Side-chain replacements in an antibody Fv against a Microbulbifer hemerythrin-like protein

The target is a hemerythrin-like domain-containing protein from an unclassified Microbulbifer, possibly a single domain of it. Its site is mostly helical, running across residues 8 to 19 and 33 to 44, with His77, Leu78 and the loop residue Tyr124 alongside.

Target sequence: MDQDIKSQLRIIFRKSEEVFGAENSLGTPDLLPFCNSILELYKAASDMHMEFEEAFIEDFDIHKECTWELAQVCMYHLRLPKYKTHLEKRLKEARSAPDWRAIPVIEHILNAYEDPWKDKEMFYDTNS

Starting Fv: VH: EVQLVESGGGLVQPGGSLRLSCATSGYTLSNHSMHWMRQAPGKGLEWVAGIDVDSGSTSYADSVKGRFTISVDKSKNTLYLQMNSLRAEDTAVYYCARQKLFVLIRDKSPAFVWGQGTLVTVSS VL: DIQMTQSPSSLSASVGDRVTITCRASQDVLVELNWYQQKPGKAPKLLIYYLFIRASGVPSRFSGSGSGTDYTLTISSLQPEDFATYYCQQWYNLPWTFGAGTKVEIK

A model of the two together, with the target as the first chain:
Amino acid sequence: MDQDIKSQLRIIFRKSEEVFGAENSLGTPDLLPFCNSILELYKAASDMHMEFEEAFIEDFDIHKECTWELAQVCMYHLRLPKYKTHLEKRLKEARSAPDWRAIPVIEHILNAYEDPWKDKEMFYDTNS
Amino acid sequence: EVQLVESGGGLVQPGGSLRLSCATSGYTLSNHSMHWMRQAPGKGLEWVAGIDVDSGSTSYADSVKGRFTISVDKSKNTLYLQMNSLRAEDTAVYYCARQKLFVLIRDKSPAFVWGQGTLVTVSS
Amino acid sequence: DIQMTQSPSSLSASVGDRVTITCRASQDVLVELNWYQQKPGKAPKLLIYYLFIRASGVPSRFSGSGSGTDYTLTISSLQPEDFATYYCQQWYNLPWTFGAGTKVEIK
């Protein structure tokens, strides 16, 4: 068992939150290096993809270290199916409660699975 | 597979000029930045210049600004470093390197690639 | 410019030893940190990129980690072919900067 993957992902999540929340942040483009690192880690750890599913799910439910913006751009590339199904369940629950704070967060992440992804230019193709 | 090959190094007098080339093979340069690093004999590594291939944006170390020019010819997949007003402290092995800017799941190419270097000697 | 303070500058160790090399950055370089191995007369070889990830073909005995502004390269069981100089490199900000290097000698 390589618990290093989940620990590494949590480090990336925490560092991304620090940058994104900083006074001098450029916004969502500042998250691209973290997304790139997660994608490279995913490719390098081809036998550990379930751990990625679990890490994102556990973060959404428990740790709250990954910003929804980072989760969104990661899912545009990764399209993790169990994470998607889990978020769809959580969205239904949030609408029933209702939980007005959670609904837009979940919807933004789920939109990254769609083609076209309507928030793509927030991360890419902005005067770069 | 992916290779970077530097050429154009040699012996030159102070105040002279030299043009380095870095031929790339195996894929296009789009979605990459290209860089020159150098290492003086017996010393550590120093970044010299970089270029974003798609935008053409360039950046230089303070020690070379105004004297060195980085450029890329996309049609030849070749990176260049024009070195003018050379000084003794510019003596080094010069390496080119390639960095991937955006990662895609289907892209198997390496995130970073270095060449094997070309020696520049500036001697009076 | 971000300064990378690498330690130790040199070390000697026996085959099979665990070796740790540290870089401290003058500010957090986040995940944009690489480790290189360089043997005499050769170009630097990428070992670790994005803080944690081994480059293709790099043995599993090499690993990278980071906490705060401290970044480490660990060789879990030193082998005779690991005789080399090791460099860290940040690429978070231009100019890219390197540590001064750690020369590893096998006893």

Numbering is sequential along each chain, not by an antibody scheme. All structures and outcomes here are computational, predicted rather than measured in an assay. Each variant is built on the best design so far, the incumbent, and compared with it.

The first variant is heavy p.Asp107Gln + light p.Ile53Met. Asp107, in CDR-H3, makes a backbone hydrogen bond to target Lys43, and Ile53, in CDR-L2, rests against target Glu40 and Leu41. The calculation strongly disfavors the pair. No reliable pose emerges, and neither replacement can be blamed individually.

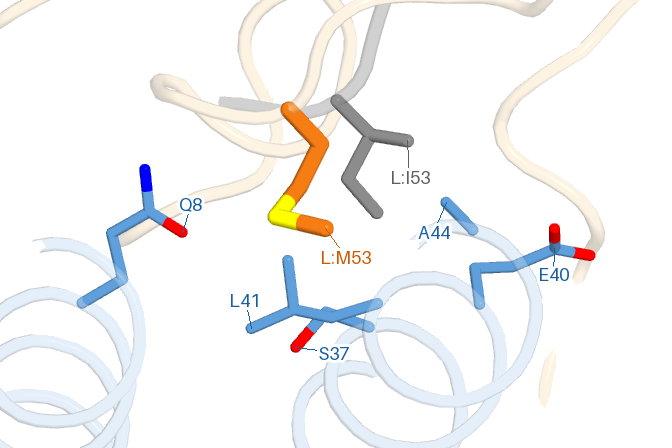
Light p.Ile53Met laid onto the earlier pose near target Glu40 and Leu41, with the old side chain gray, the new one orange and target residues blue. In every panel, a dashed line is a polar contact in that particular model; the text counts only contacts that most of the models share.

Light p.Ile53Arg changes that same contact with target Glu40 and Leu41 on its own. It is heavily disfavored, and the calculation cannot place the Fv with confidence. Although arginine could in principle pair with Glu40, the spot may need a compact, branched hydrophobic group.

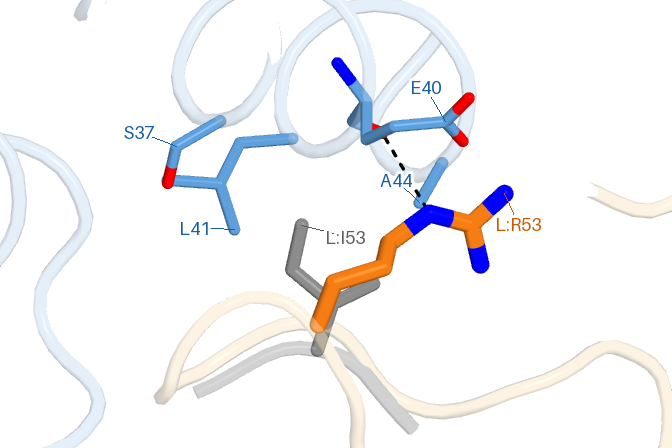
Light p.Ile53Arg with target Ser37, Glu40, Leu41 and Ala44.

Next is heavy p.Val103Ile + p.Asp107Ser. Val103 lies against target Asn36, Leu39 and Glu40 and makes a backbone hydrogen bond to Asn36, while Asp107 bonds to target Lys43. This variant is strongly disfavored too. Without a dependable pose, the effects of the added methyl group and the lost charge remain unresolved.

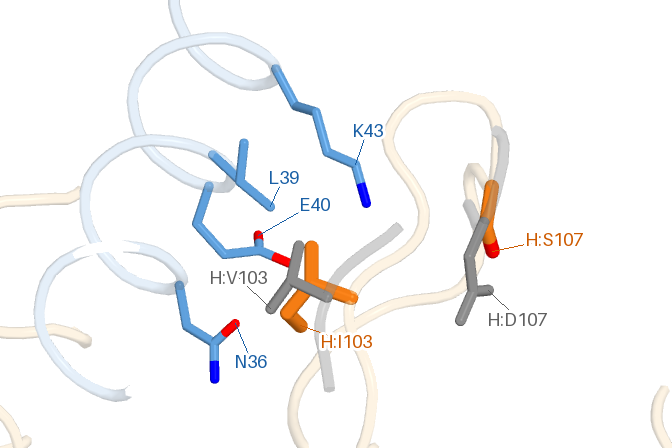
Heavy p.Val103Ile + p.Asp107Ser with target Asn36, Leu39, Glu40 and Lys43.

Heavy p.Leu104Tyr + light p.Leu30Asp + light p.Tyr50Ile touches three loops. Leu104 has a backbone hydrogen bond to target Lys43, Leu30 meets target Val19 and Phe34, and Tyr50 covers target Asn36, Ser37 and Glu40. The calculation disfavors it by a wide margin and leaves the pose uncertain. A carboxylate facing Val19 and Phe34 is one plausible cost among the three changes.

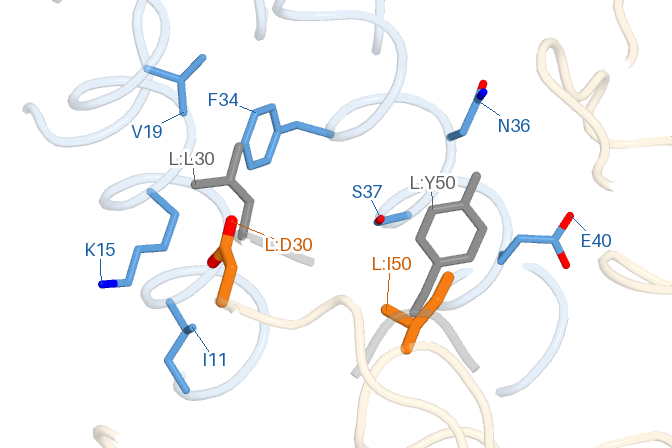
Light p.Tyr50Ile + p.Leu30Asp with target Val19, Phe34, Asn36, Ser37 and Glu40.

In heavy p.Ile105Ser + light p.Leu30Val + light p.Tyr49Asn, every side chain shrinks. Ile105 nestles among target Leu39, Tyr42, Lys43, His77 and Leu78, Leu30 touches target Val19 and Phe34, and framework Tyr49 lies against target Glu40 and hydrogen-bonds to it. The result is strongly disfavored, with no trustworthy pose. Too much packing surface is probably removed at once.

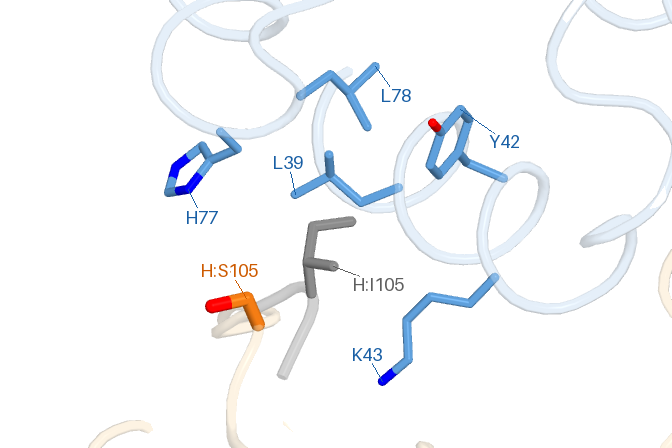
Heavy p.Ile105Ser with target Leu39, Tyr42, Lys43, His77 and Leu78.

Heavy p.Arg106Asn alters a CDR-H3 residue that has no persistent contact with the target. The calculation favors it, and it becomes the incumbent. Asn106 makes no lasting contact either, and neighboring Ile105 loses touch with target Leu39 and Leu78. The contacts do not explain the gain, which might reflect loop shape or the removed charge.

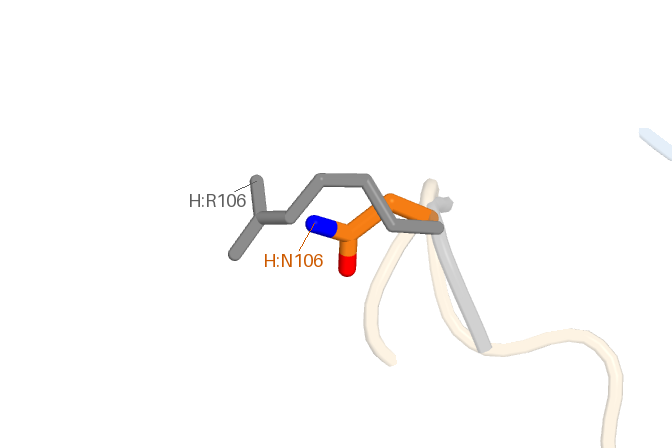
Heavy p.Arg106Asn, with no target residue near enough to draw.

Heavy p.Leu104Asp + heavy p.Asp107Gln + light p.Tyr49Thr replaces two residues with backbone hydrogen bonds to target Lys43, along with the tyrosine on target Glu40. It is sharply disfavored. Gln107 keeps its bond, but Asp104 only grazes Lys43 and Thr49 has no stable contact. Heavy Val103 loses its bond to target Asn36, heavy Ile105 regains target Leu39, and light Phe52 shifts from target Ile11 to Leu41. The lost hydrogen bonds are a likely cause, though no replacement is isolated.

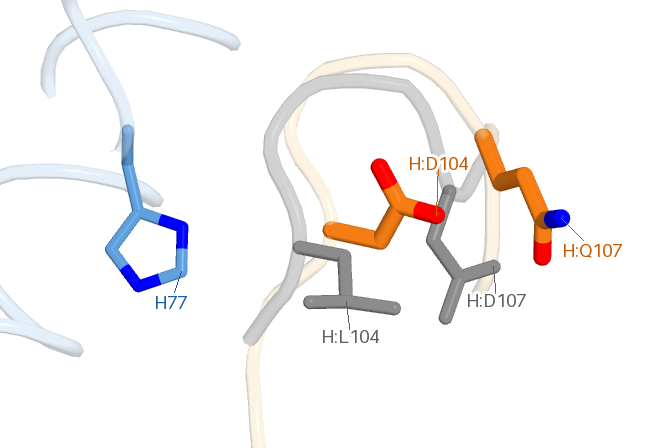
Heavy p.Leu104Asp + p.Asp107Gln near target His77.

Light p.Asp28Tyr acts on a CDR-L1 residue that forms a salt bridge with target Lys15 while sitting near the like charge of target Glu18. The calculation strongly disfavors it and finds no convincing pose. Tyrosine cannot form the salt bridge, which seems to matter more than any repulsion from Glu18, though its bulk may also count.

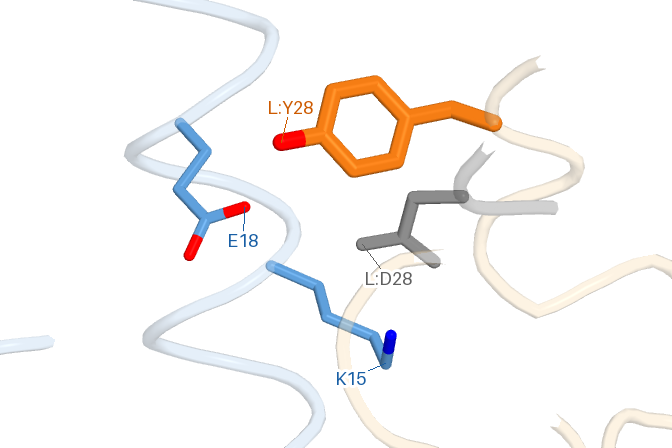
Light p.Asp28Tyr with target Lys15 and Glu18.

In heavy p.Asn31Gly + p.Ala111Ser, the original Asn31 of CDR-H1 has no regular target contact, and Ala111 of CDR-H3 just brushes target Glu40. The calculation is essentially indifferent, so the incumbent stays. Gly31 remains out of contact and Ser111 gains a hydrogen bond to Glu40, which perhaps only repays the cost of displacing water.

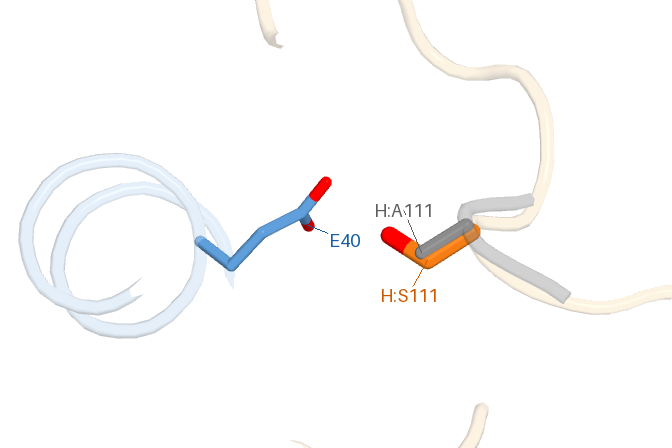
Heavy p.Ala111Ser with target Glu40.

Heavy p.Phe102Leu + light p.Glu32Gln follows. Phe102 leans on target Leu32 and Tyr124, and light Glu32 on target Pro33. The pair is favored by the calculation and carried forward. Leu102 keeps only Tyr124, while Gln32 stays on Pro33. A neutral amide may sit more easily against proline than a carboxylate does, but the credit cannot be divided.

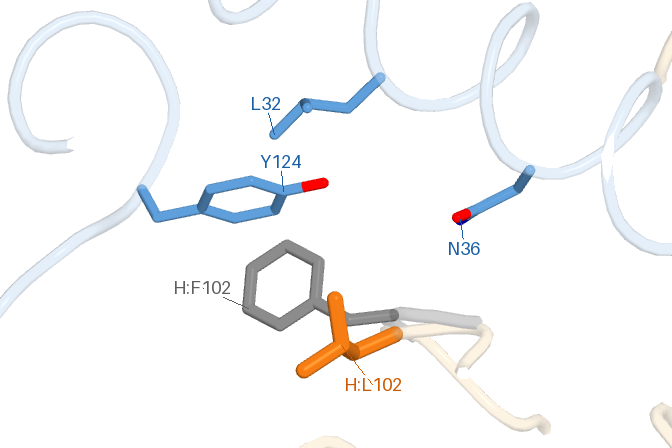
Heavy p.Phe102Leu with target Leu32, Asn36 and Tyr124.

Then comes heavy p.Val103Phe + heavy p.Leu104Ser + light p.Leu30Phe. Val103 contacts target Asn36, Leu39 and Glu40, Leu104 has its backbone bond to target Lys43, and Leu30 sits on target Val19 and Phe34. The calculation favors this variant, making it the new incumbent. Phe103 retains Asn36 and Glu40, Ser104 keeps the bond, and Phe30 extends its reach to target Lys15 and Glu18. Light Tyr50 adds target Pro33, and light Gly68 gains a backbone hydrogen bond to Lys15. Broader light-chain contact may outweigh two losses, the salt bridge from heavy Lys100 to Glu40 and the backbone bond from heavy Leu101 to Asn36.

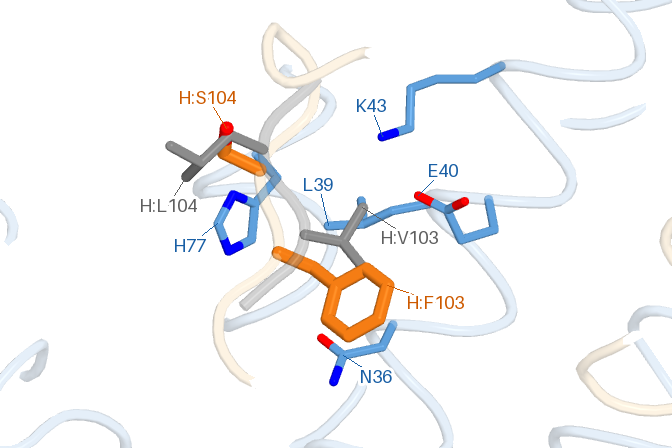
Heavy p.Val103Phe + p.Leu104Ser with target Asn36, Leu39, Glu40, Lys43 and His77.

Heavy p.Leu101Met changes a residue that now scarcely reaches target Asn36. It is neither favored nor disfavored to any real degree, and is not kept. Methionine makes the same marginal contact, suggesting that this side chain contributes little.

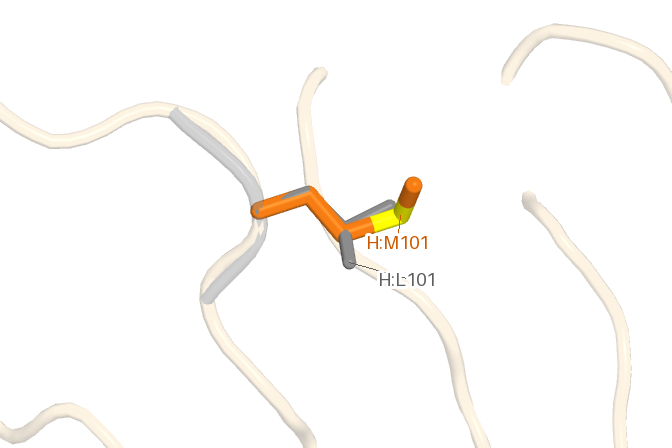
Heavy p.Leu101Met, with no target residue within drawing range.

Heavy p.Ser104Leu restores the original residue where serine has a backbone hydrogen bond to target Lys43. The calculation rates it about level, and serine stays. The bond survives, although heavy Ile105 loses a contact it had regained with target Leu78. A backbone interaction can plausibly accept either side chain, so the earlier gain probably came from one or both phenylalanines.

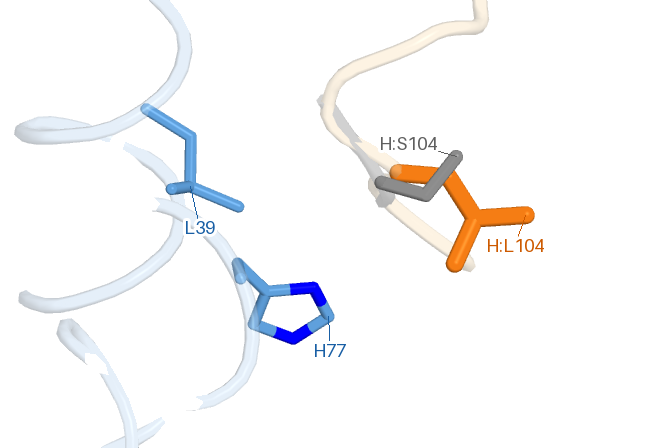
Heavy p.Ser104Leu with target Leu39 and His77.

Heavy p.Ala111Lys returns to the alanine at the edge of target Glu40. It is strongly disfavored by the calculation. Lys111 forms no salt bridge or other lasting contact. Heavy Phe103 trades target Asn36 for Leu39, Ser104 loses its bond to target Lys43, and Ile105 leaves target Tyr42. A long, charged side chain appears to disturb CDR-H3 where alanine or serine fits.

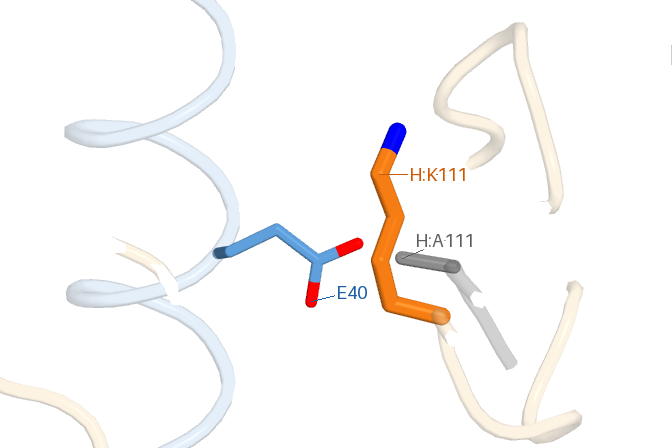
Heavy p.Ala111Lys with target Glu40.

The best design overall carries heavy p.Phe102Leu + p.Val103Phe + p.Leu104Ser + p.Arg106Asn and light p.Leu30Phe + p.Glu32Gln. The calculation greatly favors it over the start, and its predicted interface is confident.

Final Fv: VH: EVQLVESGGGLVQPGGSLRLSCATSGYTLSNHSMHWMRQAPGKGLEWVAGIDVDSGSTSYADSVKGRFTISVDKSKNTLYLQMNSLRAEDTAVYYCARQKLLFSINDKSPAFVWGQGTLVTVSS VL: DIQMTQSPSSLSASVGDRVTITCRASQDVFVQLNWYQQKPGKAPKLLIYYLFIRASGVPSRFSGSGSGTDYTLTISSLQPEDFATYYCQQWYNLPWTFGAGTKVEIK

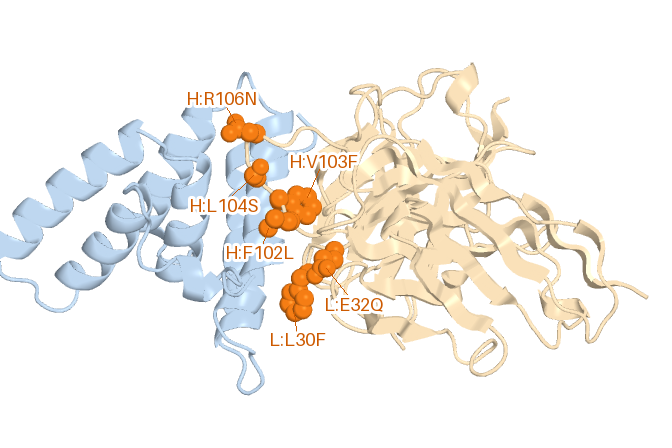
The final complex, with the target pale blue, the Fv pale orange and the side chains that differ from the start as orange spheres.

Against this target, the predictions favor an interface shared by CDR-H3 and the light chain. On the light chain, they favor an acidic residue at 28 for target Lys15 and a compact hydrophobe at 53 for target Glu40 and Leu41. The preferred design also has aromatic rings at light 30 over target Val19 and Phe34, at 49 and 50 around target Glu40, and at 52, never varied, on target Ile11 and Ile12. Neutral glutamine at light 32 faces target Pro33.

On the heavy chain, the favored arrangement puts hydrophobic side chains at 102 on target Tyr124, at 103 on target Asn36 and Glu40, and at 105 on target Tyr42 and Leu78. Backbone hydrogen bonds from 104 and 107 hold target Lys43, asparagine is preferred to arginine at 106, and 111 stays small. Many of these preferences rest on combined replacements. The clearest predicted liabilities are tyrosine in place of the light Asp28 salt bridge, and long positive side chains at light 53 or heavy 111, however inviting nearby target Glu40 looks.